Client: The target is the soluble scavenger receptor cysteine-rich domain-containing protein SSC5D: MTTSITETGVLVGSTTRCSGRVEVFHSGQWGTVCDYDWDLSDAEVVCRQLGCREALSAPGDAHFGQGSGVIWLNNVLCGGTESTLMDCQHQGFGIHNCGHQDDAGVVCKHMCTNGKYN

The starting nanobody is: QLQLVESGGGLVQAGGSMRLSCAASRNDDYYYGGWHRQAPGKQRELVAKIATGGILVADSVKGRFTISRDNTKNTVYLQMNSLKVEDTAVYYCAAQEKSIRYVYWGQGTQVTVSS

Predicted structure:
């Protein structure tokens, strides 16, 4: 019933609310997502999860800058209709052979012209 | 630029089989190949995708459709068995380069399943 912290996501490294590096909260720590198999279907889930409009791109190669610390997700394989990124297939938390030069991001179509979001 | 060419569509009787092919125009590596479909008046939906980390098949076609890839031919296949009238749609292949900035789409191939 209660929404757990592990369902929370955030975008970092951009001046807009609806673009940036994807970070997820798991086991008390924020971590990044590796760009291996990162695609537009994955970005669509992130954009929808955060209340943004449709995904425009799913940039990798740390387009929005490298994160630090834990890399939580790798080989994320979303169909595009999942409610949260955590509902998608992946290799297990913290299981990867990635570096932060591989951090994944999204660009969502912007929404904030009608004042719904801060 | 990556270009994708679908082939193999057409008319098939319900219960029949059909294989779609999606050939890429370059030999460049790419992570991902997938098939989507769009029936009239509906949104495009994922059918199946194949990536380094695994295969995802939509629930509506699970057990009937199989996706595979031949990297020597830069071709992704969708094998469709036990076809139903509800599978009638335009089928689009999609691909993504490793250093992704774009998702590339084919022009689509019509699949029509008759009763």
């Amino acid at each position: 019933m209660t929404t757990s912290i592990t369902e929370t996501g955030v975008l970092v490294g951009s001046t807009t609310r609806c673009s940036g590096r994807v970070e997820v909260f798991h086991s008390g720590q924020w971590g990044t997502v590796c760009d291996y198999d990162w695609d537009l279907s994955d970005a669509e889930v992130v954009c929808r999860q955060l209340g943004c409009r449709e995904a425009l791109s799913a940039p990798g190669d740390a387009h929005f800058g490298q994160g630090s610390g834990v890399i939580w997700l790798n080989n994320v394989l979303c169909g595009g209709t999942e409610s949260t990124l955590m509902d998608c297939q992946h290799q297990g938390f913290g299981i990867h052979n990635c570096g932060h030069q591989d951090d994944a991001g999204v660009v969502c179509k912007h929404m904030c012209t009608n004042g719904k979001y801060n | 630029q990556l270009q994708l060419v679908e082939s193999g569509g057409g008319l098939v009787q319900a219960g029949g089989s059909m294989r779609l092919s999606c050939a890429a125009s370059r030999n460049d590596d790419y992570y991902y190949g997938g098939w989507h479909r769009q029936a009239p008046g509906k949104q495009r939906e994922l059918v199946a995708k194949i990536a380094t980390g695994g295969i995802l098949v939509a629930d509506s076609v699970k057990g009937r459709f199989t996706i595979s890839r031949d990297n020597t031919k830069n071709t992704v296949y969708l094998q469709m068995n036990s076809l139903k009238v509800e599978d009638t749609a335009v089928y689009y292949c999609a691909a993504q380069e490793k250093s992704i900035r774009y998702v590339y789409w084919g022009q689509g191939t019509q699949v029509t399943v008759s009763s």

How does it sit?

Consultant: Structures and binding outcomes alike are computed here, not measured. Numbering is sequential along each chain.

In the binder's CDR2, Lys49 forms a salt bridge with target Asp39, rests against Leu77 and hydrogen-bonds to the Cys78 backbone. Binder Ala51 touches target Asp37, to which binder Thr52 and Gly53 hydrogen-bond. Binder Tyr32 and Gln96 flank target Asp39, the glutamine also bonding to the target's Trp38 backbone. Binder Leu46, Leu56 and Val103 meet target Gly79, Leu77 and Leu40, respectively.

Client: Categorise the binder edits Tyr32Glu + Gln96Ile.

Consultant: Affinity-neutral, as predicted. Glu32 puts a negative charge beside target Asp39, while Ile96 still touches Asp39 but cannot bond to the Trp38 backbone. Binder Tyr31 takes over that bond, which may compensate. The baseline stays.

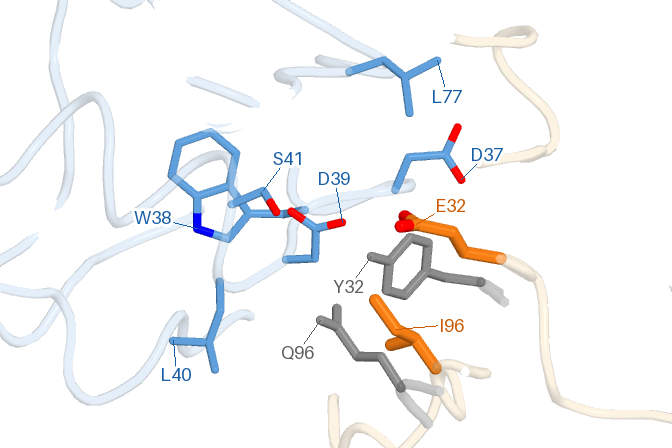
Tyr32Glu + Gln96Ile near target Trp38 and Asp39, with old side chains gray, new ones orange and target residues blue. The close-ups each come from a single predicted structure, whose polar contacts are dashed; the description keeps to bonds found in a majority of the models.

Client: Would Tyr31Phe + Ile55Glu make the binder better?

Consultant: Probably not; predicted binding looks unchanged. Phe31 reaches target Asp37, where tyrosine has no lasting contact, and position 55 goes from grazing target Gln89 to bonding with it through the binder's backbone. Neither edit is kept.

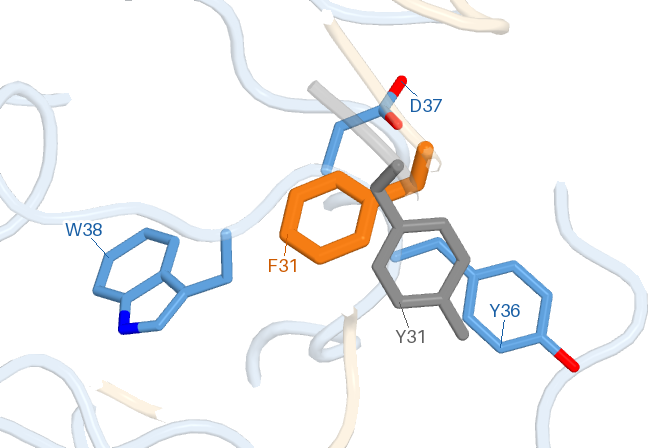
Tyr31Phe beside target Tyr36, Asp37 and Trp38.

Client: What is the expected effect of Thr52Ser + Gln96Asn + Ile100Ser?

Consultant: Essentially none is expected, so the baseline stands. Ser52 retains a hydroxyl and the bonds to target Asp37. The shorter Asn96 loses the bond to target Trp38 and only brushes Asp39, while binder position 100 stays disengaged.

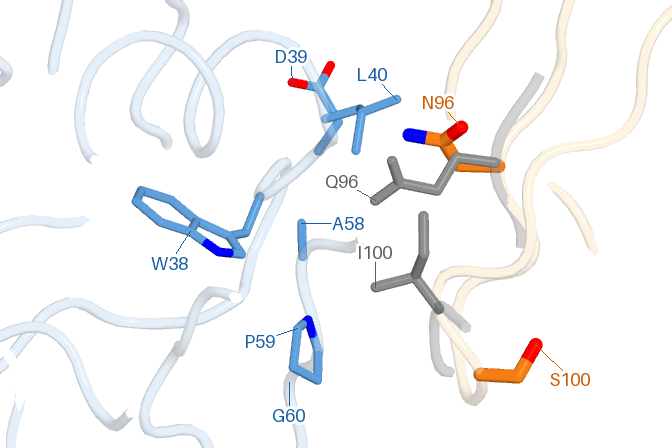
Gln96Asn + Ile100Ser with target Trp38, Asp39 and Pro59.

Client: How would you categorise Tyr31Phe + Gly53Arg?

Consultant: Affinity-reducing in the prediction, and dropped. The variant cannot be placed reliably, so the fate of Gly53's backbone bond to target Asp37 is unknown. Phe31's earlier tolerance casts suspicion on arginine, without isolating it.

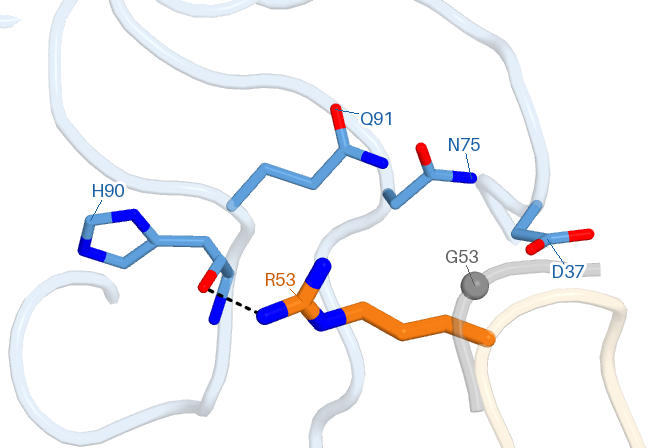
Gly53Arg near target Asp37, Asn75 and Gln91.

Client: Would Ile100Val + Val103Leu improve it?

Consultant: Probably not; modelled binding looks worse, and the baseline holds. Beforehand, Val103 touches target Leu40 and Ile100 has no stable partner. Both edits are conservative, and without a dependable pose, contacts cannot explain the loss.

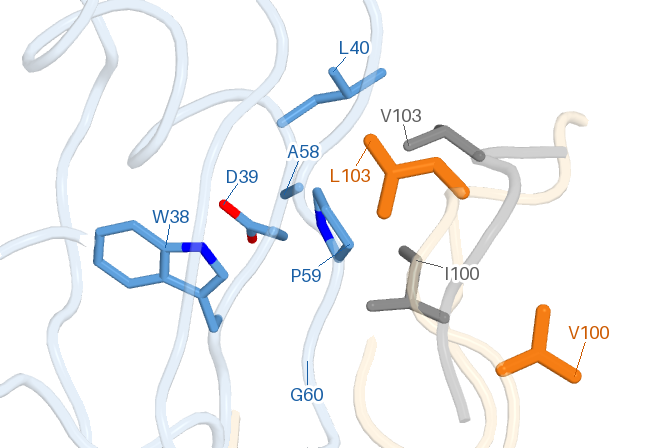
Ile100Val + Val103Leu with target Leu40, Ala58 and Pro59.

Client: What should Tyr32Val + Lys98Arg do to binding?

Consultant: They are expected to enhance it, and enter the baseline. Position 32 shifts from target Asp39 to Asp37. Unlike the unengaged lysine, Arg98 in CDR3 forms salt bridges with target Asp35 and Asp102 and lies against Tyr36. Its broad, positive head plausibly suits this acidic patch, though either edit could contribute.

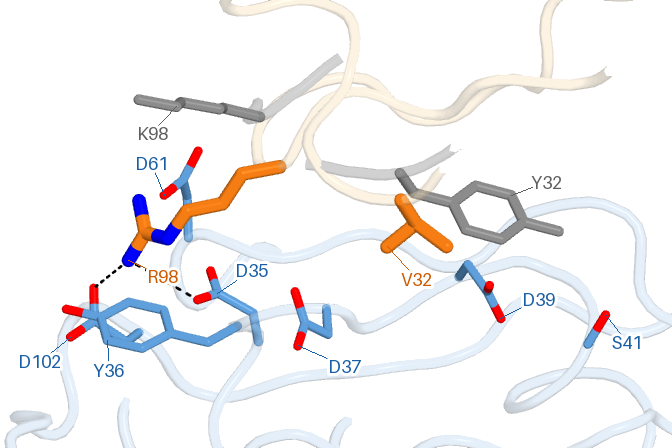
Tyr32Val + Lys98Arg among target Asp35, Tyr36, Asp37 and Asp102.

Client: Categorise Val32His + Arg98Lys.

Consultant: Predicted affinity-neutral, so neither is adopted. The arginine's salt bridges vanish, but His32 adds hydrogen bonds to target Asp39 and the Asp37 backbone, and binder Lys49 bonds to target Ser41. These gains may offset the loss.

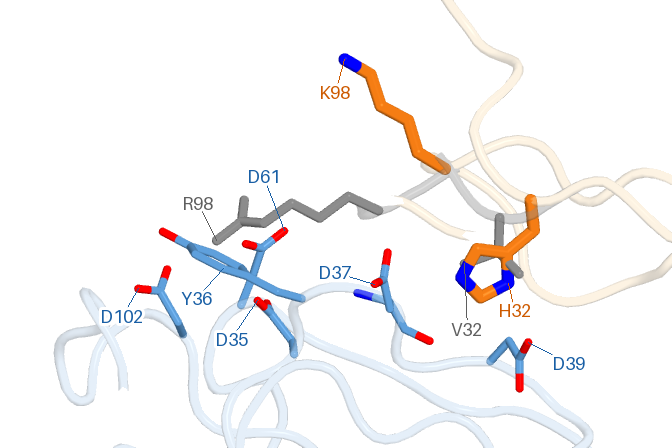
Val32His + Arg98Lys with target Asp35, Asp37, Asp39 and Asp102.

Client: Would Val32Leu + Lys49Asn + Ser99Gly help?

Consultant: Probably not; predicted binding looks far worse, with no trustworthy pose. Short, neutral asparagine cannot reproduce Lys49's salt bridge to target Asp39. That is a likely cause, but the trial also alters Val32, which touches target Asp37, and the unengaged binder Ser99. All are discarded.

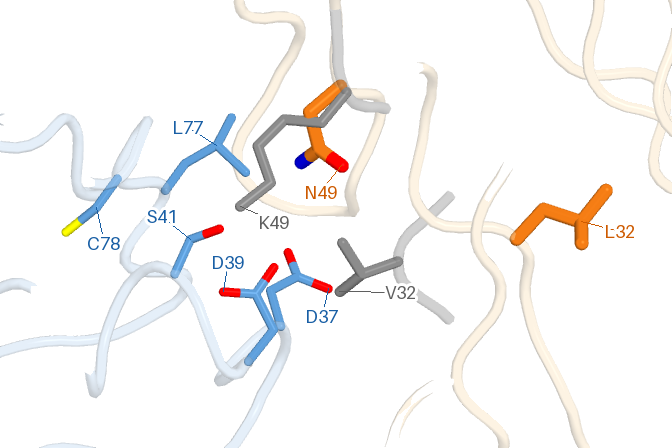
Val32Leu + Lys49Asn, drawn on the baseline's pose, with target Asp37, Asp39 and Leu77.

Client: What effect is expected from Val32Ile + Arg101Gln?

Consultant: No appreciable effect is expected. The larger Ile32 touches target Asp39 as well as Asp37. Gln101 trades target Pro59 for Ser57 and Ala58, bonding to the latter's backbone. The baseline is unchanged.

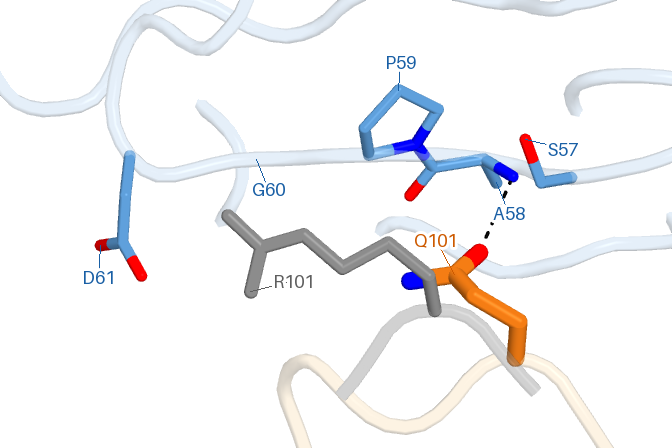
Arg101Gln beside target Ser57, Ala58 and Pro59.

Client: Which category fits Gln96Tyr + Ser99Gly?

Consultant: Affinity-neutral, as modelled. Tyr96 stays against target Asp39 but gives up glutamine's bonds to the Trp38 and Leu40 backbones, suggesting these are dispensable. Position 99, previously free, skims target Ala58 and Pro59. Neither edit carries forward.

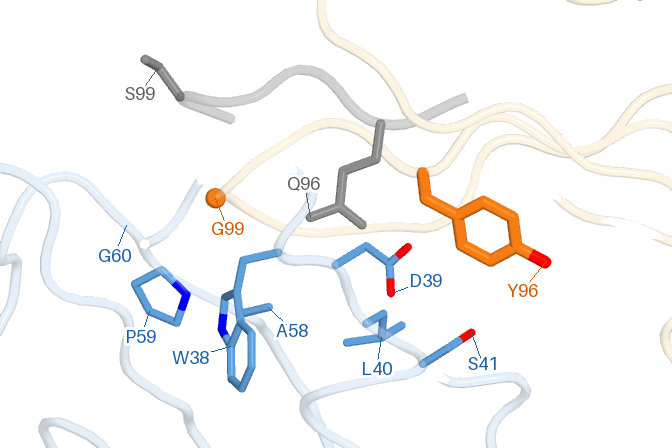
Gln96Tyr + Ser99Gly with target Trp38, Asp39, Leu40 and Ala58.

Client: Would Gly53Ile + Arg101Glu make it better?

Consultant: Probably not; on this baseline, computed binding looks far worse, and the pair is set aside. Beforehand, Gly53's backbone bonds to target Asp37 and Gln91, and binder Arg101 touches target Pro59. The edits add bulk and reverse a charge, but no reliable pose shows what matters.

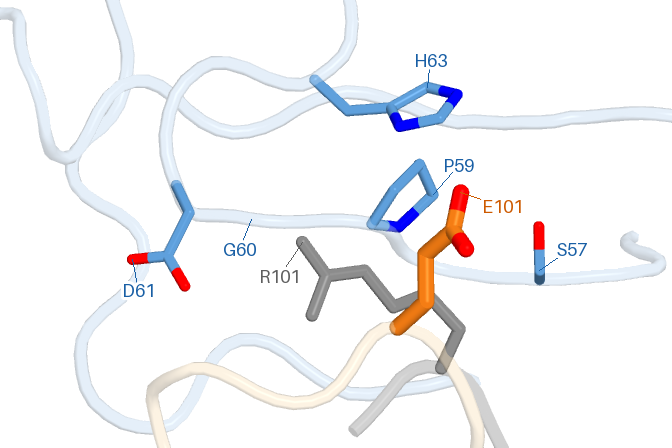
Arg101Glu near target Ser57, Pro59 and Asp61.

Client: What is the expected effect of Ala51Gly + Thr52Ser?

Consultant: Enhanced binding is expected, making this the baseline. Gly51 largely withdraws from target Asp37, while Ser52 keeps its bonds there and also bonds to target Asn75. Binder Lys49 gains a salt bridge to target Asp42. Smaller side chains may let CDR2 settle better, though Ser52 also appears in a neutral trial.

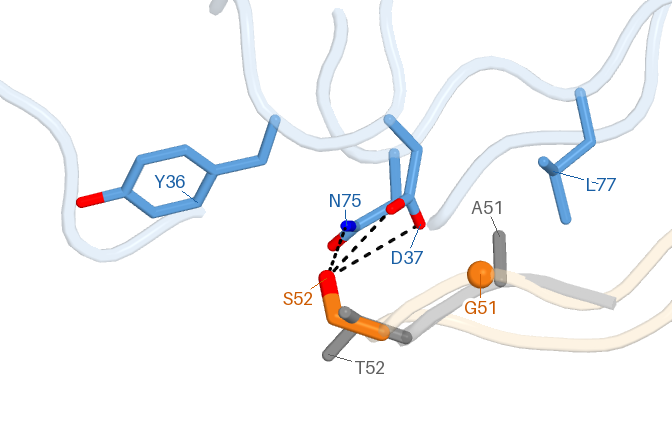
Ala51Gly + Thr52Ser beside target Asp37, Asn75 and Leu77.

Client: Categorise Gln96Tyr + Arg101Glu.

Consultant: Predicted affinity-enhancing, and both are kept. Tyr96 meets target Asp39 as glutamine does, and Glu101, replacing a now idle arginine, merely grazes target Leu40, Leu56 and Ser57. Elsewhere, binder Val32 gains target Leu77, and binder Lys49 swaps target Asp42 for Ser41. These contacts do not clearly explain the gain. Each edit appears earlier in a neutral or much poorer pair, so context seems to matter.

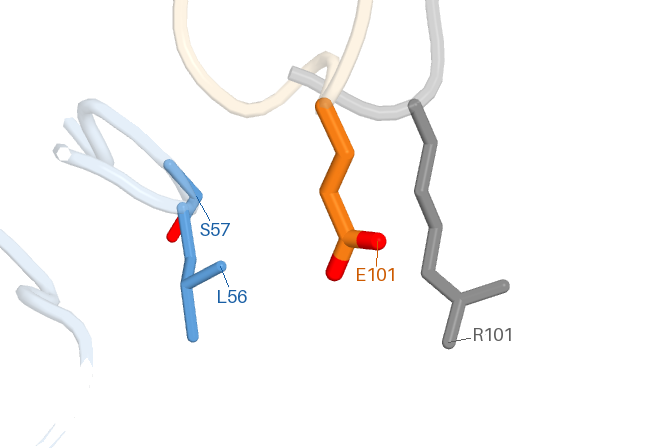
Arg101Glu beside target Leu56 and Ser57.

Client: Would Val32Asn + Arg98Leu improve the binder?

Consultant: Probably not; modelled binding looks far worse, without a credible pose. Leucine cannot keep Arg98's salt bridges, now to target Asp35 and Asp61, and Asn32 puts a polar group where valine meets target Asp37 and Leu77. Unlike the neutral His32 and Lys98 pairing, this removes the positive charge altogether, which may matter. The baseline stays.

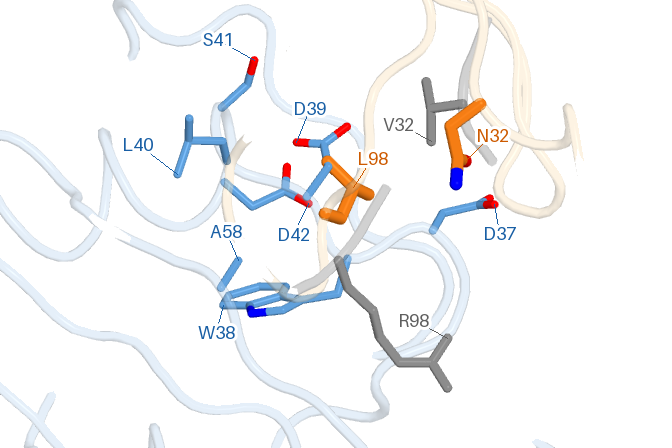
Val32Asn + Arg98Leu, drawn on the baseline's pose, with target Asp37, Trp38 and Asp39.

Client: What should Gly54Leu do?

Consultant: It is expected to enhance binding, and joins the baseline. Glycine hardly reaches target Asp37 and Leu77, whereas leucine lies against Gln89 and His90. This lone edit earns the credit: its added packing apparently outweighs hydrogen bonds lost from binder Ser52 and Gly53.

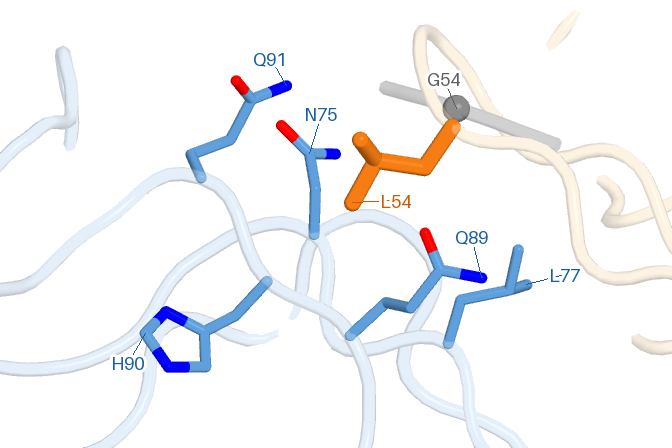
Gly54Leu with target Leu77, Gln89 and His90.

Client: Categorise Asp28Ile + Tyr31Leu + Gly53Ile.

Consultant: Affinity-enhancing in the prediction, and all are retained. Binder positions 28 and 31 make no lasting contact before or after. Ile53 rests against target Asn75 and Gln91, where glycine only brushes Gln91, and binder Ser52 regains its bond to target Asn75. With Gly53's backbone bonds already gone, isoleucine may cost less than before, though its contribution is not isolated.

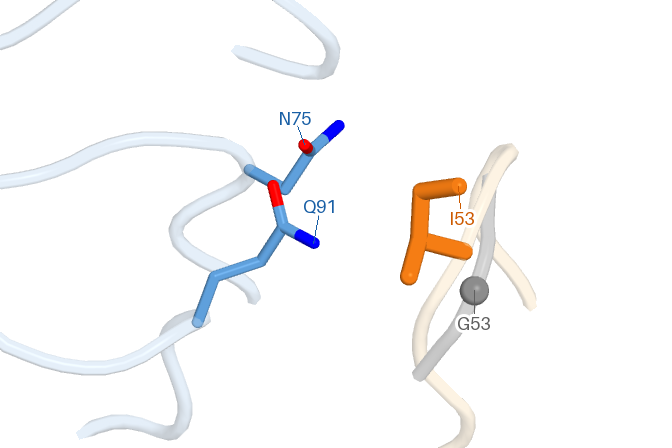
Gly53Ile beside target Asn75 and Gln91.

Client: Which design is best overall?

Consultant: This latest baseline, with a confidently modelled interface and predicted binding far better than the start: QLQLVESGGGLVQAGGSMRLSCAASRNIDYLVGGWHRQAPGKQRELVAKIGSILILVADSVKGRFTISRDNTKNTVYLQMNSLKVEDTAVYYCAAYERSIEYVYWGQGTQVTVSS

It carries Asp28Ile + Tyr31Leu + Tyr32Val + Ala51Gly + Thr52Ser + Gly53Ile + Gly54Leu + Gln96Tyr + Lys98Arg + Arg101Glu.

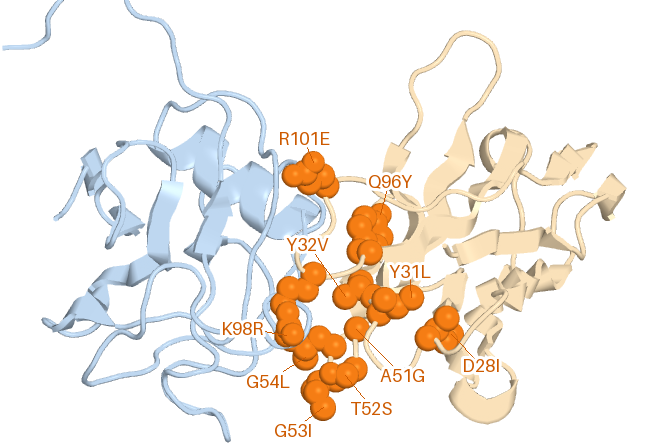
The whole final complex, target pale blue and binder pale orange, with side chains that differ from the start as orange spheres.

Client: What does this target want from a binder?

Consultant: The predictions favor positive charges facing its acidic loops: binder Lys49 at target Asp39, and binder Arg98 at target Asp35 and Asp61. They favor a small hydroxyl side chain at binder 52, next to glycine at 51, bonding to target Asp37 and Asn75. Aliphatic side chains at binder 32, 53, 54 and 56 cover the surface around target Leu77 and Gln89 to Gln91, with the cleanest evidence for leucine at 54. Binder 96 accepts varied side chains.

They argue against neutral replacements at 49 or 98, arginine at 53, and pairing Val100 with Leu103, although all that evidence comes from combined edits. Ile53 and Glu101 are favored only once neighbouring positions have changed, so judge them in context.